Student: This site has a tryptophan on a strand, among leucines and a proline. What protein is it?

Tutor: An SRPBCC family protein from Nocardioidaceae, or possibly one domain of it. All structures here, and all verdicts on binding, come from computation rather than measurement.

Student: The target sequence is MPVVDRRVVLPAPAAQVWARATTPEGVTFELAPWLSMTVPPGLRGKTLADADGVVGRPLGKAWVLLGGALPVEFDDMTIVEIGDLCFHERSRMLTLGRWEHQRAVRPLTDDACELRDVLTFSVRPGLAAVPGVDGITTRIVDALFAHRHRRLAAAYPRG

The starting minibinder, 63 residues long, is DSLGKRYFLWSLFRLSLRLMKKEAKNDPKAKKKYKEYERLYKERKNPAKLARIGRKFFREFFR

Here is the predicted structure of the unmutated complex.
């Protein structure tokens, strides 16, 4: 089972980082400039902080857009668990058979935190027989979250 | 190759068209933009304009 596990230390309070990361604007900021994500129907007018009533239910398709213009993937997220500064989601996806995303923000000091993303995924069974597909998919997911972590670091510059 | 990239690009425009059509069923403002997009899509000549219209559509109706 392919896994990507990445961490970044951010010079900002954990609660601040978490609050932003749970908004649609925060997610799109992490994906910019090449990608953005639409708001799923189950979260319209809401944030993940407001989603306690929807734990365990699919939220509907959030489309991943290239250049804001071209849908290249969807993420139909189900929140498995949401806790203090952490979440675990499982998603139905267009191109993958399995997608799980765990994010946690751990305080290091009052003004610094560690954000960790763990992605567990597999290609659809019809693609699983293609040689090298797991390696390529893992490289893509790893590059995506490396980019997201660079964006987060840029959002919280050291003073 | 360039032929594969062209087929892939136009398949993304087709997916955009399908999403816009769904939105157009429930919103007259969306219907007007969908019809403009559909006309340009059928022409297959101006992908930059299609992308620009699509970007405005997603910004306005998928929020």
């Amino acid at each position: 089972m392919p896994v990507v596990d990445r961490r970044v230390v951010l010079p900002a309070p954990a609660a601040q980082v978490w609050a932003r990361a749970t908004t649609p604007e925060g997610v799109t900021f992490e994906l910019a400039p090449w990608l953005s994500m639409t708001v799923p129907p189950g979260l319209r007018g809401k944030t993940l902080a407001d989603a306690d009533g929807v734990v365990g239910r699919p939220l509907g398709k959030a489309w991943v857009l290239l250049g804001g213009a071209l849908p290249v993937e969807f993420d139909d997220m189900t929140i498995v668990e949401i806790g203090d500064l952490c979440f675990h989601e499982r998603s139905r996806m267009l191109t993958l058979g399995r997608w799980e995303h765990q994010r946690a923000v751990r305080p290091l000091t009052d003004d610094a935190c560690e954000l960790r993303d763990v992605l567990t995924f597999s290609v659809r069974p019809g693609l699983a027989a293609v040689p090298g597909v797991d390696g390529i998919t893992t490289r893509i997911v790893d590059a995506l979250f490396a980019h997201r972590h660079r964006r987060l670091a840029a959002a919280y510059p050291r003073g | 190759d360039s032929l594969g990239k062209r087929y892939f690009l136009w398949s993304l425009f087709r997916l955009s068209l399908r999403l816009m059509k769904k939105e157009a069923k429930n919103d007259p403002k969306a219907k007007k933009k969908y019809k403009e997009y559909e006309r340009l899509y059928k022409e297959r000549k101006n992908p930059a304009k299609l992308a620009r219209i699509g970007r405005k559509f997603f910004r306005e109706f998928f929020r």

The first step is L15->D + F62->A. Binder L15, in helix 1, lies against target W63 and P71; F62, in helix 3, meets target T38.

Tutor: Predicted affinity falls sharply, and no reliable pose emerges. A carboxylate beside nonpolar rings and the loss of a large side chain could each be costly.

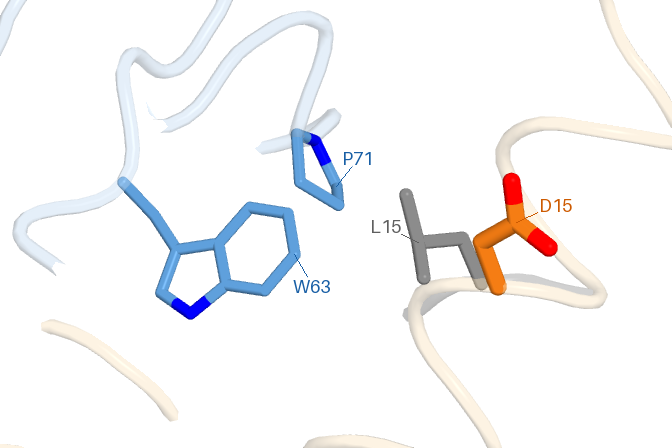
L15->D overlaid on the earlier pose near W63 and P71, with the old side chain gray, the new orange and target residues blue. Each close-up shows one of several predicted models, with close polar atoms joined by dashes; only those that persist from model to model count as bonds in the text.

Student: What about L19->F? That leucine also touches target W63 and P71.

Tutor: It is predicted to bind far more weakly, with no dependable placement. The rigid phenyl ring may be too bulky there.

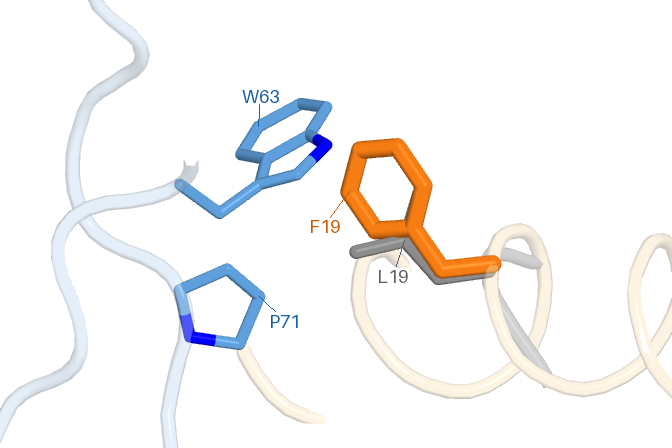
L19->F overlaid on the earlier pose, with target W63 and P71.

Student: And F58->Y, in helix 3, where the ring rests on target L65, A69 and P71?

Tutor: Computed to be strongly unfavorable, leaving the pose uncertain. Tyrosine adds only a hydroxyl, which may lack room or a hydrogen-bond partner in these nonpolar surroundings.

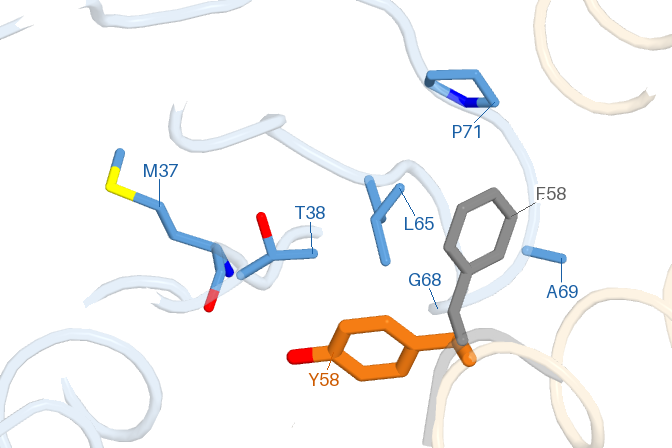
F58->Y overlaid on the earlier pose, near target L65, A69 and P71.

Student: How does L15->M do against target W63 and P71?

Tutor: Predicted affinity holds about level. Flexible methionine keeps both contacts, apparently doing the same job. The starting design stays.

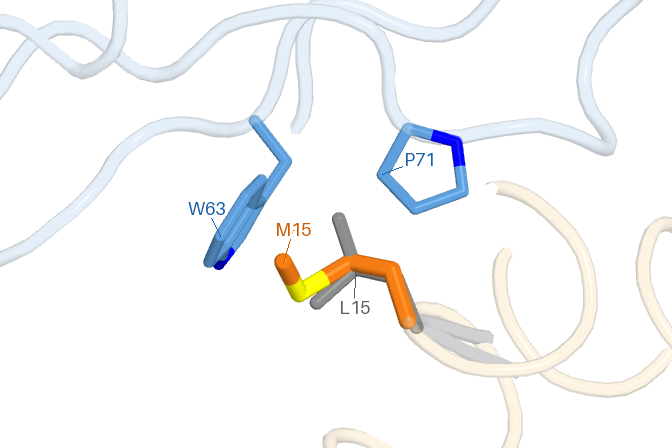
L15->M beside target W63 and P71.

Student: Take F62->L, where the ring meets target T38.

Tutor: That is predicted to weaken binding. Leucine still reaches T38, but perhaps covers it less well.

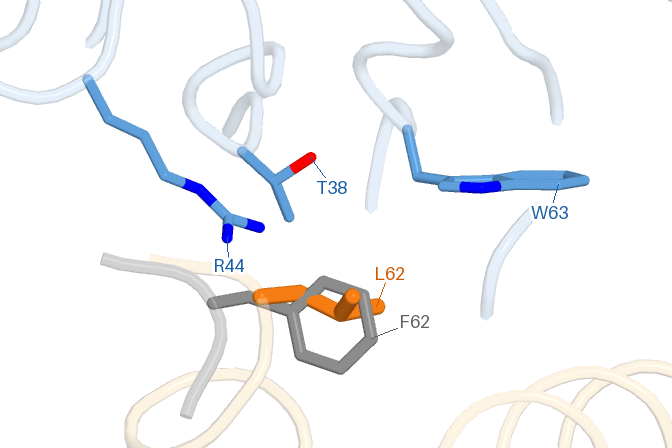
F62->L with target T38, R44 and W63.

Student: Now G54->A + F62->M. Binder G54, in helix 3, only grazes target G68 and A69, while F62 touches T38.

Tutor: Predicted affinity rises, making this the best design so far. A54 settles against target A69, and M62 keeps T38 while forming a backbone-to-backbone hydrogen bond with target V39. Binder R55 loses target A69, and F58 loses P71. Alanine may fill a gap and steady the helix, but neither edit can take sole credit.

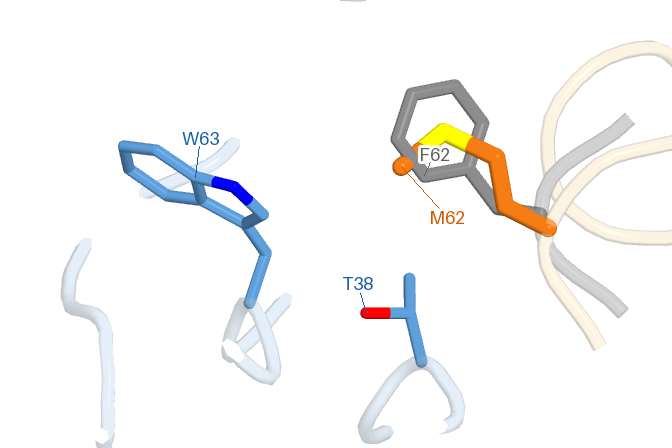
F62->M with target T38 and W63.

Student: On that design, L15->I + E23->K + R55->P? L15 touches target W63 and P71, and E23 forms a salt bridge with target R44. R55 lies against target G68 and hydrogen-bonds to the backbone of G67.

Tutor: Predicted affinity drops steeply, with no credible pose. Lysine puts like charges together, proline disrupts helices, and isoleucine branches closer to the backbone. Any could contribute.

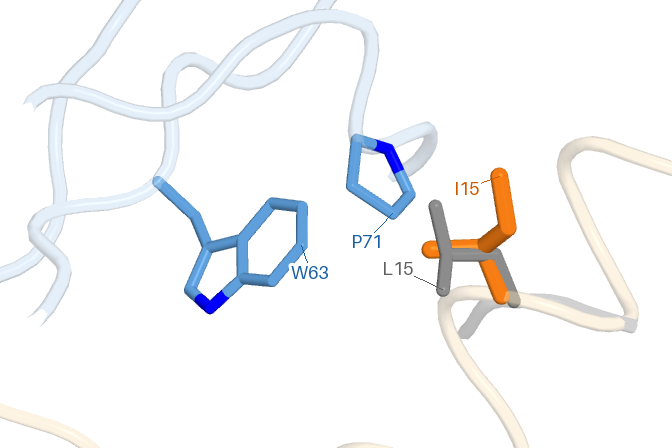
L15->I overlaid on the earlier pose, with target W63 and P71.

Student: What of L12->Y + F58->L? L12 contacts target L70, and F58 contacts target L65 and A69.

Tutor: The pair is computed to be very unfavorable, and the binder finds no convincing position. Tyrosine might crowd one patch while leucine underfills the other, though their effects can't be separated.

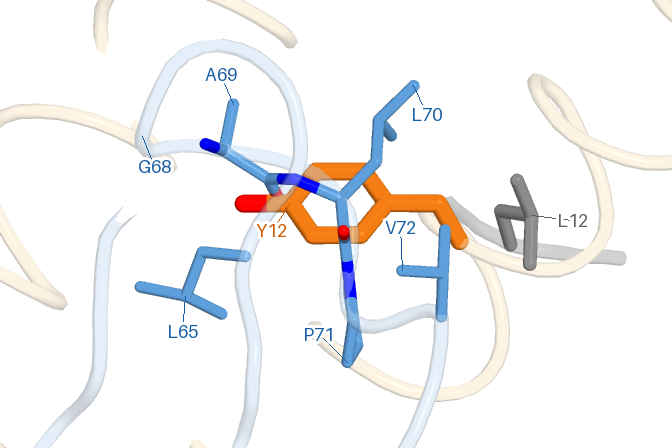
L12->Y overlaid on the earlier pose, near target L70, P71 and V72.

Student: And R55->S, where arginine touches target G68 and bonds to the G67 backbone?

Tutor: It is predicted to bind more weakly. Serine keeps G68 but loses the hydrogen bond, probably because it is too short.

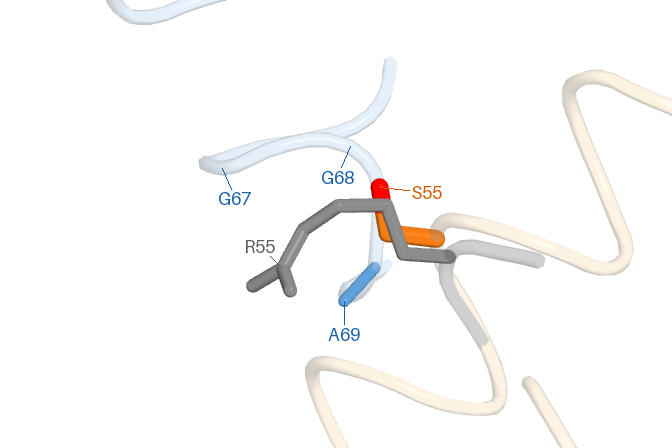
R55->S with target G67, G68 and A69.

Student: Binder S16, in helix 1, hydrogen-bonds to the backbone of target A69. What does S16->D do?

Tutor: It is predicted to weaken binding greatly, and no trustworthy pose remains. Aspartate normally can't donate a side-chain hydrogen bond, and burying its charge here is likely costly.

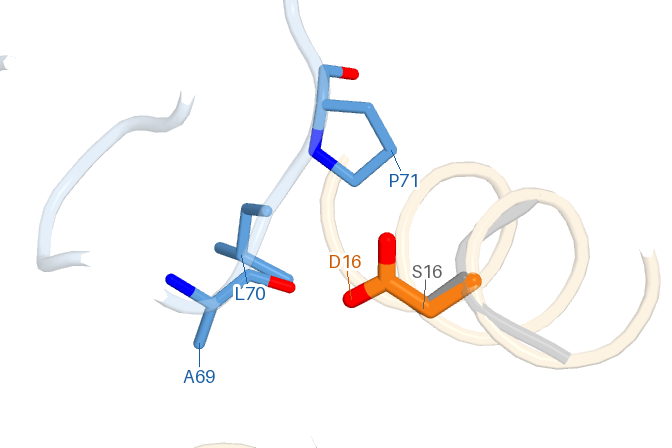
S16->D overlaid on the earlier pose, with target A69, L70 and P71.

Student: What about L19->F now that A54 and M62 are present? The leucine still meets target W63 and P71.

Tutor: Again predicted affinity falls sharply, without a reliable pose. The helix 3 edits apparently make no room for the ring.

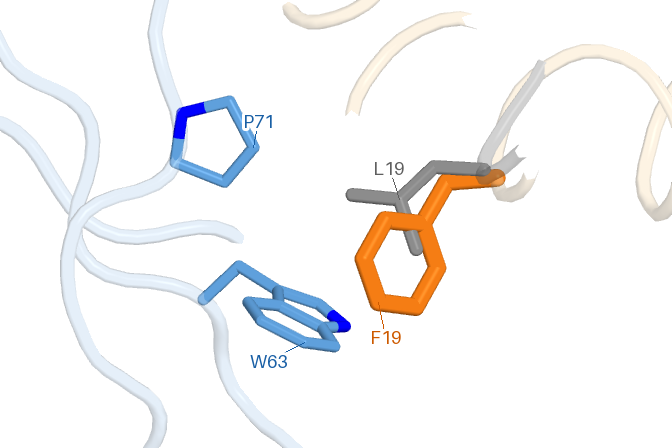
L19->F overlaid on the earlier pose, beside target W63 and P71.

Student: And L19->I, against the same two target residues?

Tutor: This is predicted to strengthen binding and becomes the best design so far. Both contacts persist, so they don't explain the gain; isoleucine's branching may simply fit better.

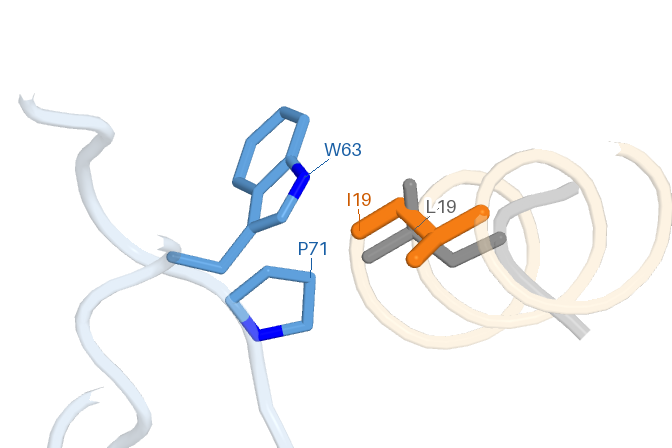
L19->I with target W63 and P71.

Student: Then L15->R, replacing the other leucine on target W63 and P71?

Tutor: It is predicted to bind more tightly and is carried forward. Arginine keeps both contacts and adds a hydrogen bond to the P71 backbone. Its long stem probably stands in for leucine while its tip supplies the bond, a combination aspartate can't offer.

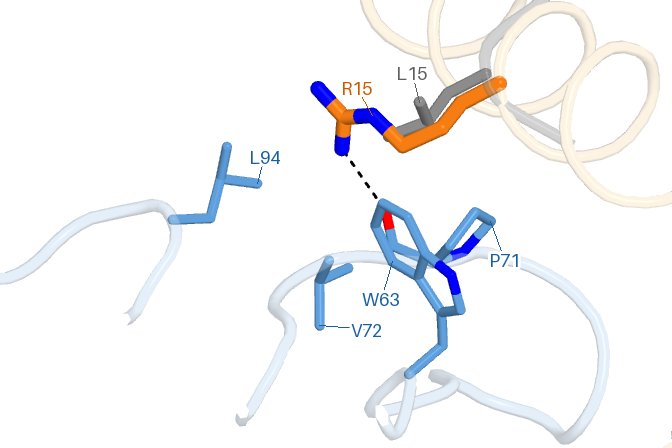
L15->R with target W63, P71, V72 and L94.

Student: Consider S16->A + A51->F + R63->M. S16 bonds to the target A69 backbone, and A51, in helix 3, just brushes A69. R63, at the binder's tail, skims target V39 and R44.

Tutor: Together they are computed to be favorable, and all three are kept. A16 gives up the hydrogen bond and touches target P71, F51 spreads over target G67, A69 and L70, and M63 lies on target M37 and T38. Binder L12 gains target V72, while R55 loses its bond to G67. Broader nonpolar contact plausibly outweighs the two lost bonds, though each edit's share is unknown.

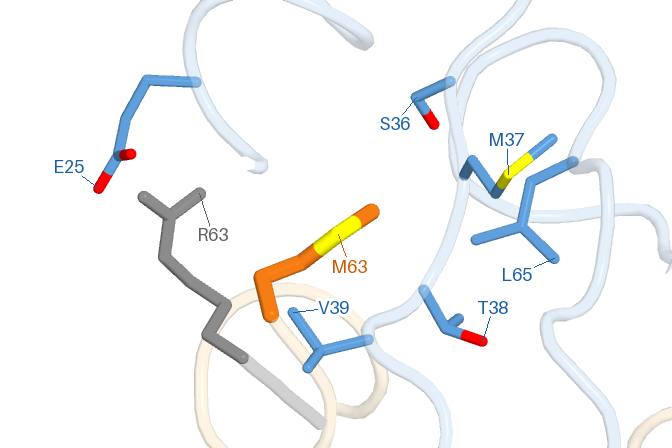
R63->M near target S36, M37, T38 and V39.

Student: From there, F51->I + M63->F? F51 covers target G67, A69 and L70; M63 covers M37 and T38.

Tutor: Predicted affinity is essentially unchanged, so neither is adopted. I51 retains only A69, F63 adds target S36 and L65, and binder R55 regains its bond to G67. Gains and losses may cancel.

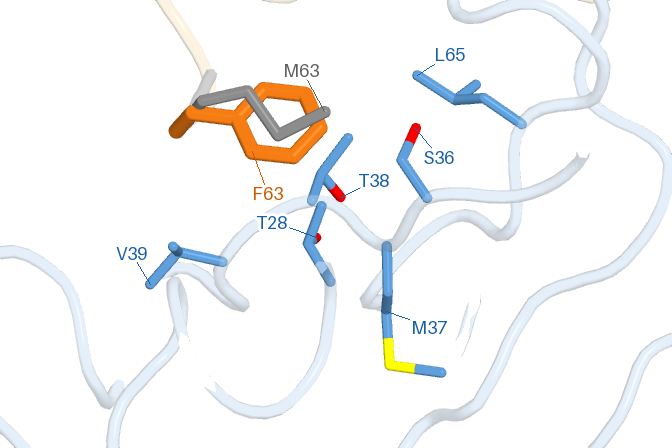
M63->F near target S36, M37, T38 and L65.

Student: How about A54->F, where alanine sits on target A69?

Tutor: Predicted affinity falls. F54 reaches target L65 as well as A69, but binder F58 shifts from A69 to target S36, M37 and T38, and binder M63 loses M37 and T38. The large ring seems to displace its neighbors.

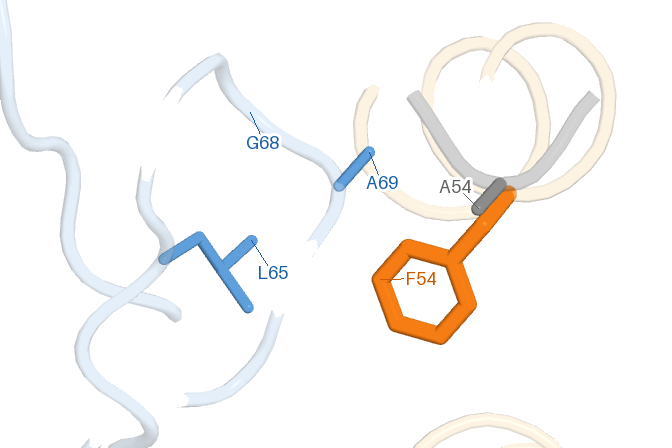
A54->F with target L65, G68 and A69.

Student: And A54->V + M63->I, with A54 on target A69 and M63 on target M37 and T38?

Tutor: That pair is predicted to weaken binding. V54 keeps A69, but I63 holds only T38. Losing M37 may matter, or valine may suit the helix and the space less well than alanine.

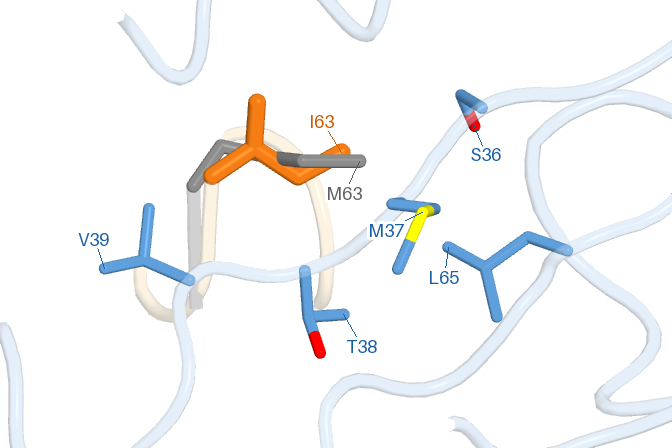
M63->I near target M37, T38 and V39.

Student: What does I19->V do, given that isoleucine touches target W63 and P71?

Tutor: Predicted binding stays about the same, and isoleucine remains. Valine keeps W63 but loses P71, and binder L9 slips off target L70. Both side chains branch next to the backbone, so that shape may matter more than length.

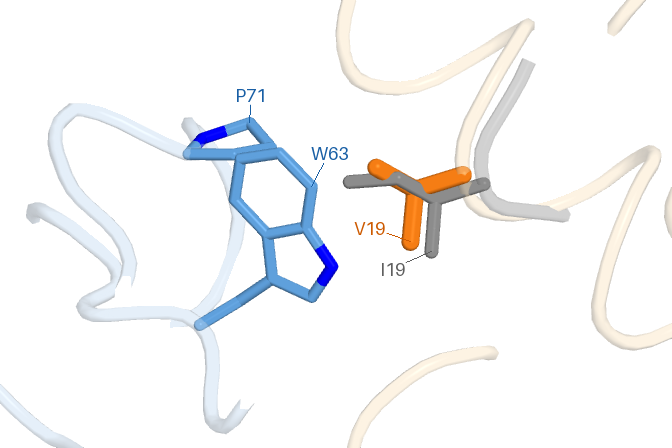
I19->V with target W63 and P71.

Student: Which design is best overall?

Tutor: The one carrying L15->R + S16->A + L19->I + A51->F + G54->A + F62->M + R63->M. It is predicted to bind far more tightly than the start, with a confidently modelled interface.

Its sequence is DSLGKRYFLWSLFRRALRIMKKEAKNDPKAKKKYKEYERLYKERKNPAKLFRIARKFFREFMM

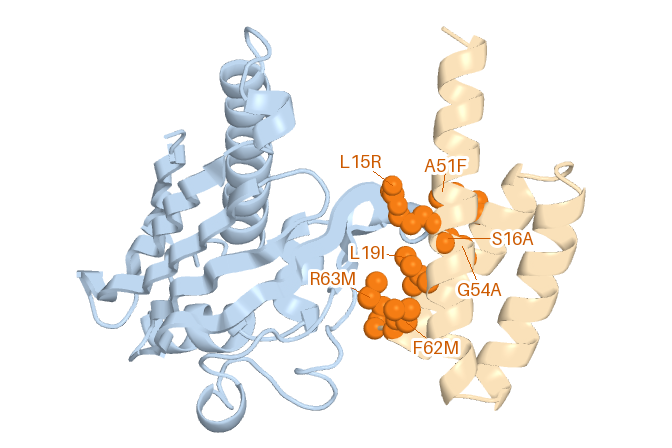
The final complex, target pale blue and binder pale orange, with side chains that differ from the start as orange spheres.

Student: So what does this target want from a binder?

Tutor: The predictions favor closely fitted, mostly nonpolar contact from helices 1 and 3. On helix 1, L9, L12 and F13 cover target L70. Against target W63 and P71, they favor isoleucine or valine at binder position 19, and at 15 an arginine that also bonds to the backbone. A16 touches target P71, and E23 pairs with target R44.

On helix 3, they favor small A54 and aromatic F58 over target A69, with arginine rather than serine at 55. F51 extends that patch, and M62 and M63 cover the area around target T38, although these three arrive only in combined edits.

They disfavor aspartate at binder position 16, phenylalanine at 19 or 54, tyrosine at 58 and leucine at 62. Aspartate at 15, lysine at 23 and proline at 55 are chemically suspect too, but appear only alongside other edits.